Mutating an antibody Fv against a bacterial cytotoxin

The target is a cytotoxin from the Terrabacteria group, possibly a single domain of it: MIVGRTERFKRAAKKLSREDRARLDRALERFAQNPSHPSLGVKRIQATDRIWEGRASDSLRFTFERIEAGIVLRNVGAHDETLKNP

The starting binder is an antibody Fv: VH: EVQLVESGGALVQPGRSLRLSCAASGFTLKDYDMHWVRQAPGKGLEWVSGIYYYRGTTGYADSVKGRFTISRDNAKNSLYLQVNSLRAEDTALYYCVKDPNASEGQKSPEEFEQYWGQGTLVTVSS VL: DIVMTQFPLSLPVTPGEPASISCRSSQSLVDVLDETPLDWYLQKPGQSPQLLIYLASDRASGVPDRFSGSGSGTDFTLKISRVEAEDVGVYYCMQGYLGRTFGQGTRLEIK

Structure prediction before any mutation:
Amino acid sequence: MIVGRTERFKRAAKKLSREDRARLDRALERFAQNPSHPSLGVKRIQATDRIWEGRASDSLRFTFERIEAGIVLRNVGAHDETLKNP
Amino acid sequence: EVQLVESGGALVQPGRSLRLSCAASGFTLKDYDMHWVRQAPGKGLEWVSGIYYYRGTTGYADSVKGRFTISRDNAKNSLYLQVNSLRAEDTALYYCVKDPNASEGQKSPEEFEQYWGQGTLVTVSS
Amino acid sequence: DIVMTQFPLSLPVTPGEPASISCRSSQSLVDVLDETPLDWYLQKPGQSPQLLIYLASDRASGVPDRFSGSGSGTDFTLKISRVEAEDVGVYYCMQGYLGRTFGQGTRLEIK
Repeated sequence: MIVGRTERFKRAAKKLSREDRARLDRALERFAQNPSHPSLGVKRIQATDRIWEGRASDSLRFTFERIEAGIVLRNVGAHDETLKNP
Repeated sequence: EVQLVESGGALVQPGRSLRLSCAASGFTLKDYDMHWVRQAPGKGLEWVSGIYYYRGTTGYADSVKGRFTISRDNAKNSLYLQVNSLRAEDTALYYCVKDPNASEGQKSPEEFEQYWGQGTLVTVSS
Repeated sequence: DIVMTQFPLSLPVTPGEPASISCRSSQSLVDVLDETPLDWYLQKPGQSPQLLIYLASDRASGVPDRFSGSGSGTDFTLKISRVEAEDVGVYYCMQGYLGRTFGQGTRLEIK
């Protein structure tokens, strides 16, 4: 599976604590093994054609697009911040 | 110029509490990741706790979780570490550390560097 | 916790000669950004620690270019191309991937 990262995703991830980066890293590992894992809560964002959301923790969300060979990570952060700028 | 001045270290009995303080100058404390690192006499360095500029998230070493609380007071530009239920193994020189990781904004060149204070000594003995 | 192991623990060096210190982590330190948050510190006698290298290989501001860091994954090296008298002290590696953990330190001495 290919995992792309936008520049916006990289900037957002750099703001996270080391603990939250590790939570994100573990969530992406779970996603790679099973995209339907219940803890991830993957769903398409309403009013978008192709942007999806997953959970890295109770307070930490990431957004992505699906592509033929994998995904492109778009944003990460608090729930409200990622929904405003998916 | 960036300065970090720690205070609050003392000689105390096991089970007691202290509040360590770190007064910061030369930068806006809330805009940076900040840490406490300790060093027992004659021993190596041990990270204790951190508070991150982004959303004020905190982290703790396993050895201090549940006993220590990191906090900051933005009006006083100060970092704190509440150290409760002190044990002999908590005896150390406690350093306040400024990390260069920071919020966006115009900053002087000095603010992009890591700084350590001189430390405040906590001695726990009966 | 991620354990950081340094080798050697004591390193006597003749001035002008190279020195090399190794650090090994108990797991890979490569993070979600493909960065490796592995830092090196020097604590000179009687002083607070100072950052030398961050992200495995980037020199901190004001650090002489005789200091270089390398490695990835679990195995890391700090090199001093020509040791000077002011390089005496204890060197620590630190991982910043999950929490923060220091190695036990390497004492560099002039023999």

All structures and outcomes here are computed predictions, untested by experiment. H: and L: mark the binder's heavy and light chains, each numbered sequentially; unprefixed residues are the target's.

At the start, CDR-H2 lies against Lys15, Leu16, Ser17 and Glu19 and reaches Ala78 and Glu81. CDR-L1 and CDR-L3 meet the helix running from Arg18 past Asp25, with CDR-L1 also touching Arg5 and the helix bearing Phe9. This design is the first lead.

True or false: mutating H:tyrosine 52 to histidine, H:threonine 57 to leucine and H:glutamate 104 to tryptophan costs predicted binding. H:Tyr52 rests on Ser17 and hydrogen-bonds to Glu19, H:Thr57 grazes Ser17 and Asp20, and H:Glu104 in CDR-H3 has no stable contact. True, predicted binding falls. No reliable pose emerges, so the responsible mutation is unclear.

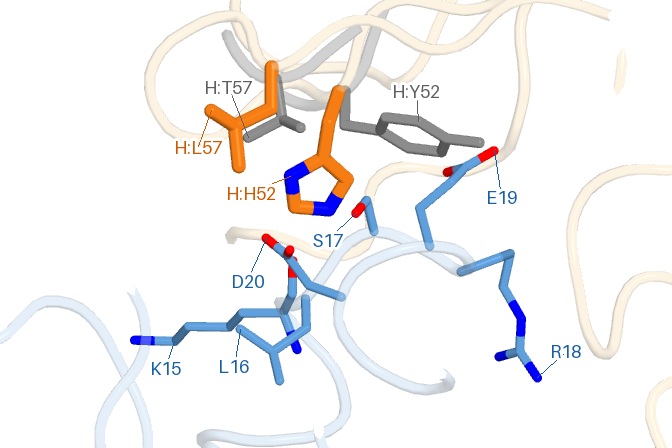
H:Tyr52 to histidine and H:Thr57 to leucine near Ser17, Glu19 and Asp20, with old side chains gray, new ones orange and target residues blue. Only one of the repeated predictions is pictured each time, with dashes for its possible hydrogen bonds; the discussion ignores those that don't recur across predictions.

What happens with H:arginine 55 to leucine, L:proline 37 to serine and L:glycine 96 to alanine? H:Arg55 touches Ala78 and forms a salt bridge with Glu81, L:Pro37 brushes Arg18, and the L:Gly96 backbone hydrogen-bonds to Arg18. Predicted binding improves, making this the current lead. H:Leu55 nestles among Asp20, Ser59, Leu60 and Ala78, L:Ala96 leans on Arg18, L:Ser37 stays marginal, and H:Thr57 gains a hydrogen bond to Asp20. Burying leucine may be worth more than the lost salt bridge, though no mutation is tested alone.

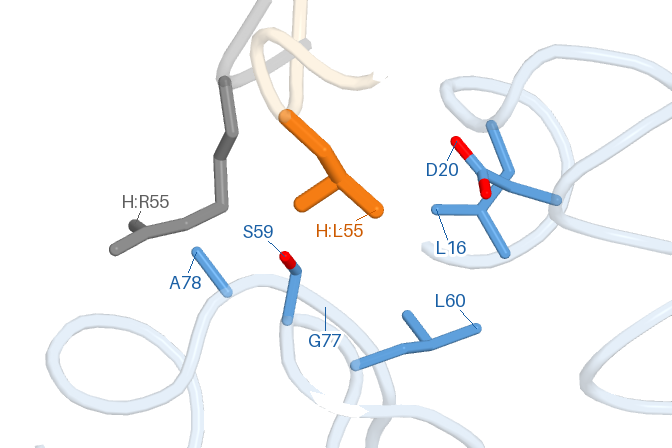
H:Arg55 to leucine beside Asp20, Ser59, Leu60 and Ala78.

Is H:tyrosine 52 to histidine with L:aspartate 31 to asparagine an improvement or a regression? H:Tyr52 lies on Ser17 and Glu19, while L:Asp31 pairs with Arg21. A large predicted regression, with no dependable pose. Asparagine keeps aspartate's shape but lacks the charge that attracts Arg21. However, histidine 52 now appears in both setbacks and may share the blame.

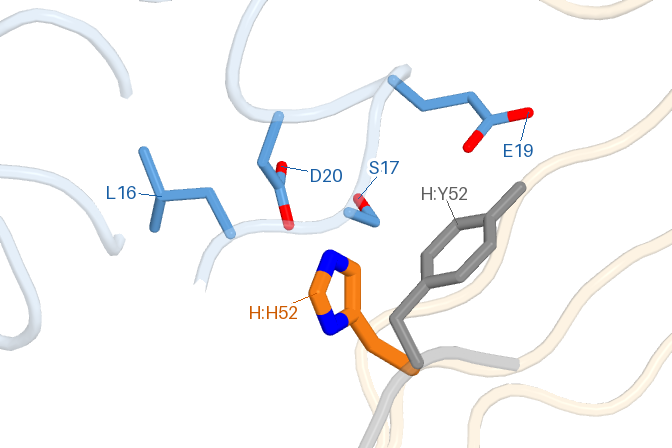
H:Tyr52 to histidine near Ser17 and Glu19.

Do L:valine 32 to isoleucine and L:leucine 98 to asparagine strengthen binding? L:Val32 touches Leu24 and hydrogen-bonds through its backbone to Arg5 and Asp25; L:Leu98 skims Arg26. Yes, predicted binding strengthens, and this becomes the current lead. L:Ile32 keeps those backbone bonds and lies against Arg5, Asp25 and Leu28, while L:Asn98 hydrogen-bonds to Arg26. Either the longer hydrophobic reach or the polar partner for arginine could be helping.

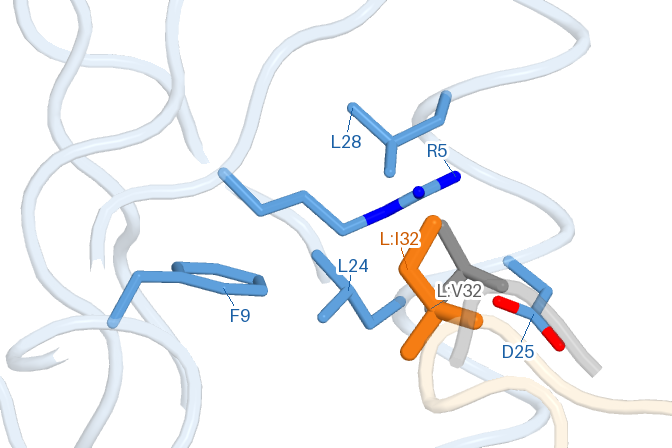
L:Val32 to isoleucine among Arg5, Leu24, Asp25 and Leu28.

In short, what is expected from H:leucine 55 to lysine with L:leucine 55 to glycine? H:Leu55 fills the patch formed by Leu16, Asp20, Ser59, Leu60 and Ala78; L:Leu55 in CDR-L2 only grazes Arg18. Binding is expected to diminish sharply, and the complex has no trustworthy pose. Burying a charge in a partly hydrophobic patch is probably costly, although glycine could also loosen CDR-L2.

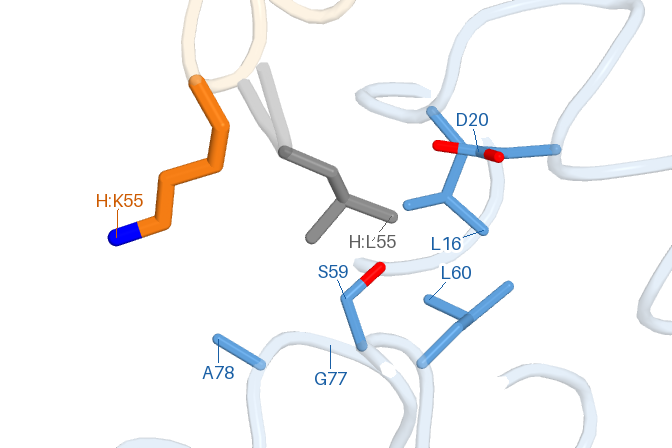
H:Leu55 to lysine beside Leu16, Asp20, Leu60 and Ala78.

True or false: H:tyrosine 52 to serine with L:asparagine 98 to aspartate costs binding. H:Tyr52 covers Ser17 and Glu19, and L:Asn98 hydrogen-bonds to Arg26. False; predicted binding is about the same, and the current lead stays. H:Ser52 makes only slight contact and H:Leu55 loses Asp20 and Ser59, but L:Asp98 forms a salt bridge with Arg26. Gain and loss may cancel. In this pairing, at least, the ring at H:52 is dispensable.

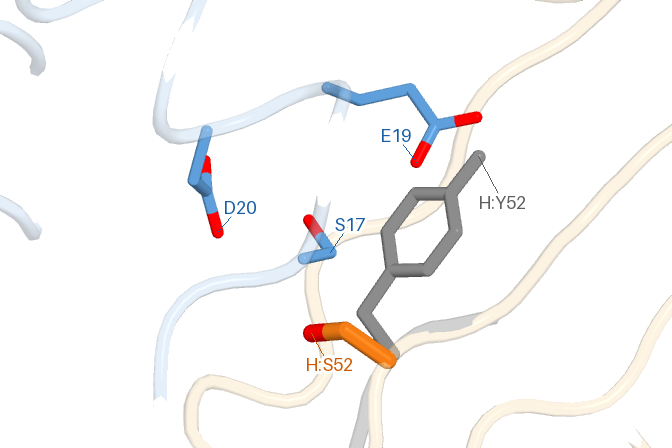
H:Tyr52 to serine near Ser17, Glu19 and Asp20.

What happens with H:tyrosine 54 to lysine, H:leucine 55 to proline and L:aspartate 31 to histidine? H:Tyr54 lies against Lys15, Leu16 and Gly77 and hydrogen-bonds to Glu81 and the Ala78 backbone. H:Leu55 occupies the Leu60 patch, and L:Asp31 pairs with Arg21. Predicted binding deteriorates badly, leaving no credible pose. Each mutation removes a well-engaged side chain, and proline may also distort CDR-H2, so the causes cannot be separated.

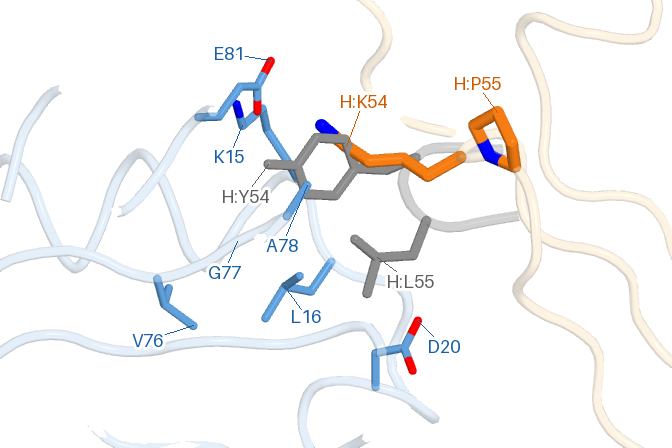
H:Tyr54 to lysine and H:Leu55 to proline near Lys15, Leu16, Ala78 and Glu81.

Is combining H:aspartate 33 to tyrosine, H:tyrosine 54 to serine and L:leucine 33 to glutamine an improvement or a regression? H:Asp33 in CDR-H1 brushes Ser17, H:Tyr54 spans Lys15 to Glu81, and L:Leu33 touches Lys10, Ala13, Lys14 and Arg21. A severe predicted regression, without a reliable pose. Serine is probably too short to replace tyrosine here, while glutamine sacrifices hydrophobic packing and the new tyrosine adds bulk.

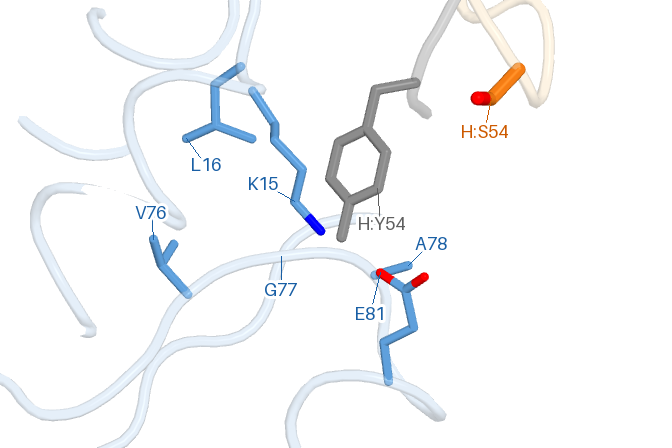
H:Tyr54 to serine beside Lys15, Gly77, Ala78 and Glu81.

Do H:leucine 55 to phenylalanine and L:alanine 96 to phenylalanine strengthen binding? H:Leu55 sits in the Leu60 patch, and L:Ala96 rests against Arg18. No, predicted binding gets much weaker, and no pose is convincing. Both sites stay hydrophobic, which suggests that at least one lacks room for a ring.

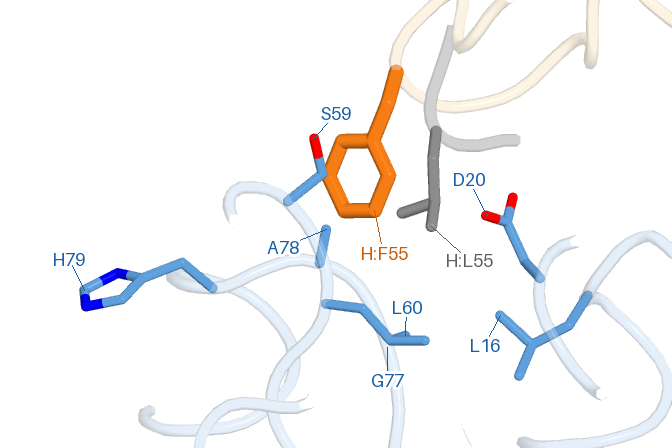
H:Leu55 to phenylalanine among Asp20, Ser59, Leu60 and Ala78.

What is the expected effect of H:tyrosine 54 to tryptophan with L:aspartate 31 to leucine? H:Tyr54 hydrogen-bonds to Ala78 and Glu81, and L:Asp31 bridges to Arg21. Binding is expected to drop steeply, with no dependable pose. Tryptophan is aromatic but wider and lacks the hydroxyl, while leucine offers Arg21 no countercharge. Either could suffice.

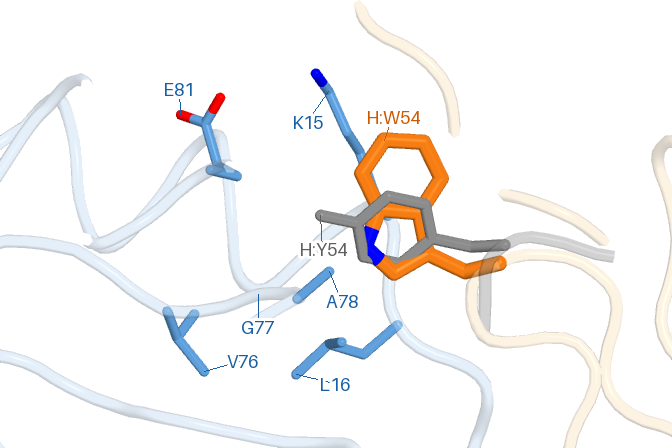
H:Tyr54 to tryptophan near Lys15, Leu16, Ala78 and Glu81.

True or false: H:serine 103 to tyrosine with L:aspartate 39 to valine costs binding. H:Ser103 in CDR-H3 skims Lys14, and L:Asp39 forms a salt bridge with Arg18. True, much predicted binding is lost. Neither new residue holds a lasting contact. Arg18 turns to L:Asp31, L:Glu35 and L:Ser37, while H:Leu55 loses Asp20 and Ser59 and H:Thr58 loses its backbone bond to Arg23. L:Asp39 may hold Arg18 in a position that suits the wider interface.

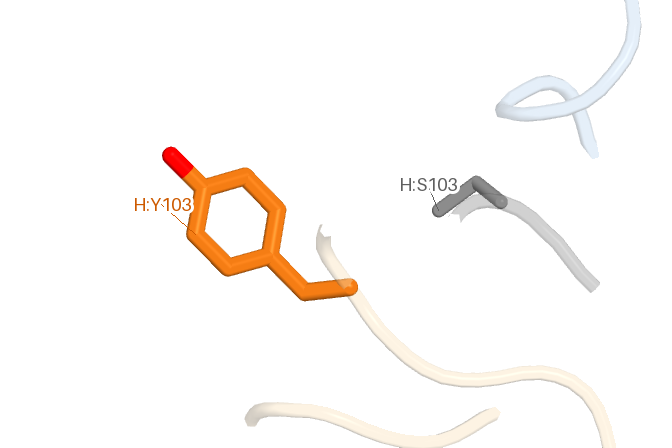
H:Ser103 to tyrosine, with no target residue near enough to be drawn.

What happens with H:leucine 55 to phenylalanine and L:tyrosine 97 to phenylalanine? H:Leu55 occupies the Leu60 patch, and L:Tyr97 both touches and hydrogen-bonds to Asp25. Predicted binding deteriorates. L:Phe97 keeps the packing but loses the bond. H:Phe55 fits and reaches Gly77, yet neighboring H:Tyr54 loses its bonds to Ala78 and Glu81, perhaps through crowding. Since a pose survives here, L:Phe96 looks the likelier cause of the earlier collapse involving H:Phe55.

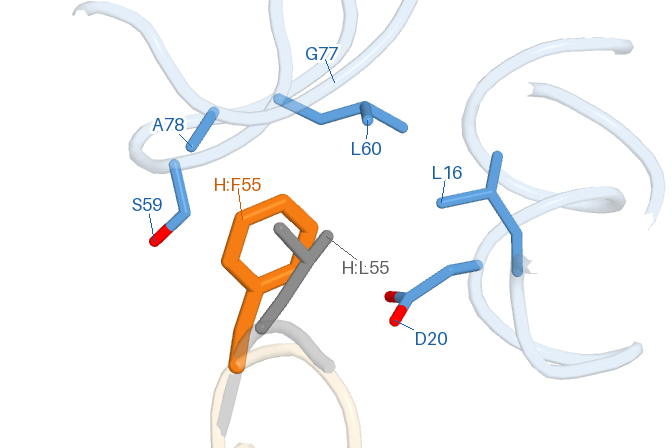
H:Leu55 to phenylalanine beside Leu60, Gly77 and Ala78.

Is L:isoleucine 32 to arginine with L:tyrosine 97 to arginine an improvement or a regression? L:Ile32 touches Leu28 and makes backbone bonds to Arg5 and Asp25; L:Tyr97 hydrogen-bonds to Asp25. A predicted improvement, and it becomes the current lead. L:Arg97 forms a salt bridge with Asp25. L:Arg32 keeps the backbone bond to Asp25 and stretches along Leu28 to Glu29, while L:Leu33 takes over the Arg5 bond and settles against Phe9. Positive charge plausibly suits this acidic stretch of helix.

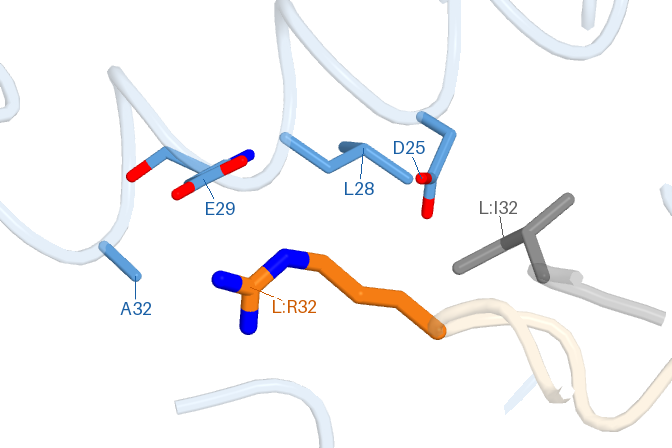
L:Ile32 to arginine along Asp25, Leu28 and Glu29.

Do L:leucine 33 to phenylalanine and L:aspartate 39 to alanine strengthen binding? L:Leu33 is tucked among Phe9, Arg21 and Leu28, and L:Asp39 pairs with Arg18. No, predicted binding is far weaker, with no credible pose. The ring may be too bulky, but both designs that remove L:Asp39 fare badly, which points toward the lost salt bridge.

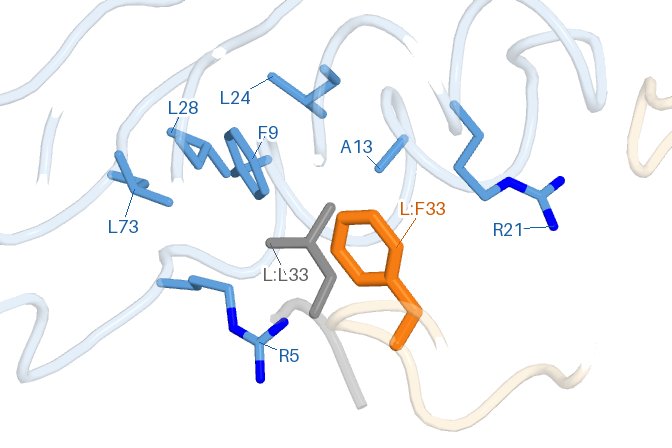
L:Leu33 to phenylalanine among Phe9, Arg21, Leu24 and Leu28.

What is expected from H:tyrosine 52 to phenylalanine with H:asparagine 101 to glutamate? H:Tyr52 rests on Ser17 and hydrogen-bonds to Glu19; H:Asn101 in CDR-H3 grazes Lys14. Binding is expected to diminish greatly. H:Phe52 keeps the packing without the bond, H:Glu101 finds no stable partner, and H:Thr57 stops packing against Asp20. These small changes hardly explain so large a drop, especially as serine at H:52 is tolerated in another design.

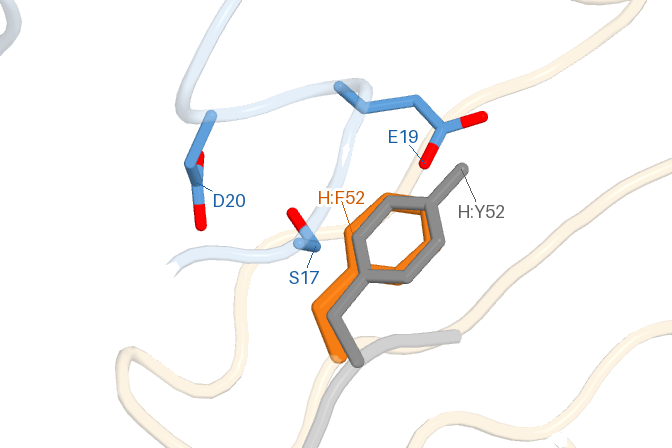
H:Tyr52 to phenylalanine near Ser17, Glu19 and Asp20.

The best design overall carries H:Leu55, L:Arg32, L:Ser37, L:Ala96, L:Arg97 and L:Asn98. It has a confidently modelled interface and far better predicted binding than the start: VH: EVQLVESGGALVQPGRSLRLSCAASGFTLKDYDMHWVRQAPGKGLEWVSGIYYYLGTTGYADSVKGRFTISRDNAKNSLYLQVNSLRAEDTALYYCVKDPNASEGQKSPEEFEQYWGQGTLVTVSS VL: DIVMTQFPLSLPVTPGEPASISCRSSQSLVDRLDETSLDWYLQKPGQSPQLLIYLASDRASGVPDRFSGSGSGTDFTLKISRVEAEDVGVYYCMQARNGRTFGQGTRLEIK

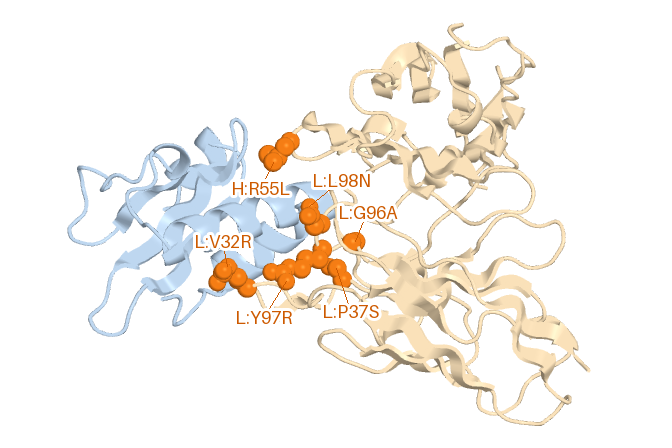
The whole final complex, with the target pale blue, the binder pale orange and side chains that differ from the start as orange spheres.

Because the mutations come in groups, the lessons for single positions are inferences. In CDR-H2, the predictions favor tyrosine at H:54, packing by Lys15 and Leu16 and bonding to Ala78 and Glu81, and a medium hydrophobic residue, leucine, at H:55 against Leu60. A hydroxyl-bearing residue seems preferred at H:52, while H:Thr57 and H:Thr58 add bonds to Asp20 and Arg23.

In the light chain, the predictions favor matching the target's charges: aspartate at L:31 for Arg21 and at L:39 for Arg18, supported by L:Glu35 and L:Asp34 against Arg21 and Arg5. Arginines at L:32 and L:97 suit the Asp25 and Glu29 stretch, and L:Arg100 pairs with Glu19. Leucine fits L:33 beside Phe9 and Leu28, L:96 seems best kept small, and L:98 accepts asparagine or aspartate near Arg26.

The predictions argue against neutralizing L:Asp31 or L:Asp39, replacing H:Tyr54, putting positive charge or proline at H:55, and forcing rings into H:55, L:33 or L:96. None of the designs that mutate CDR-H3 gains a stable contact there.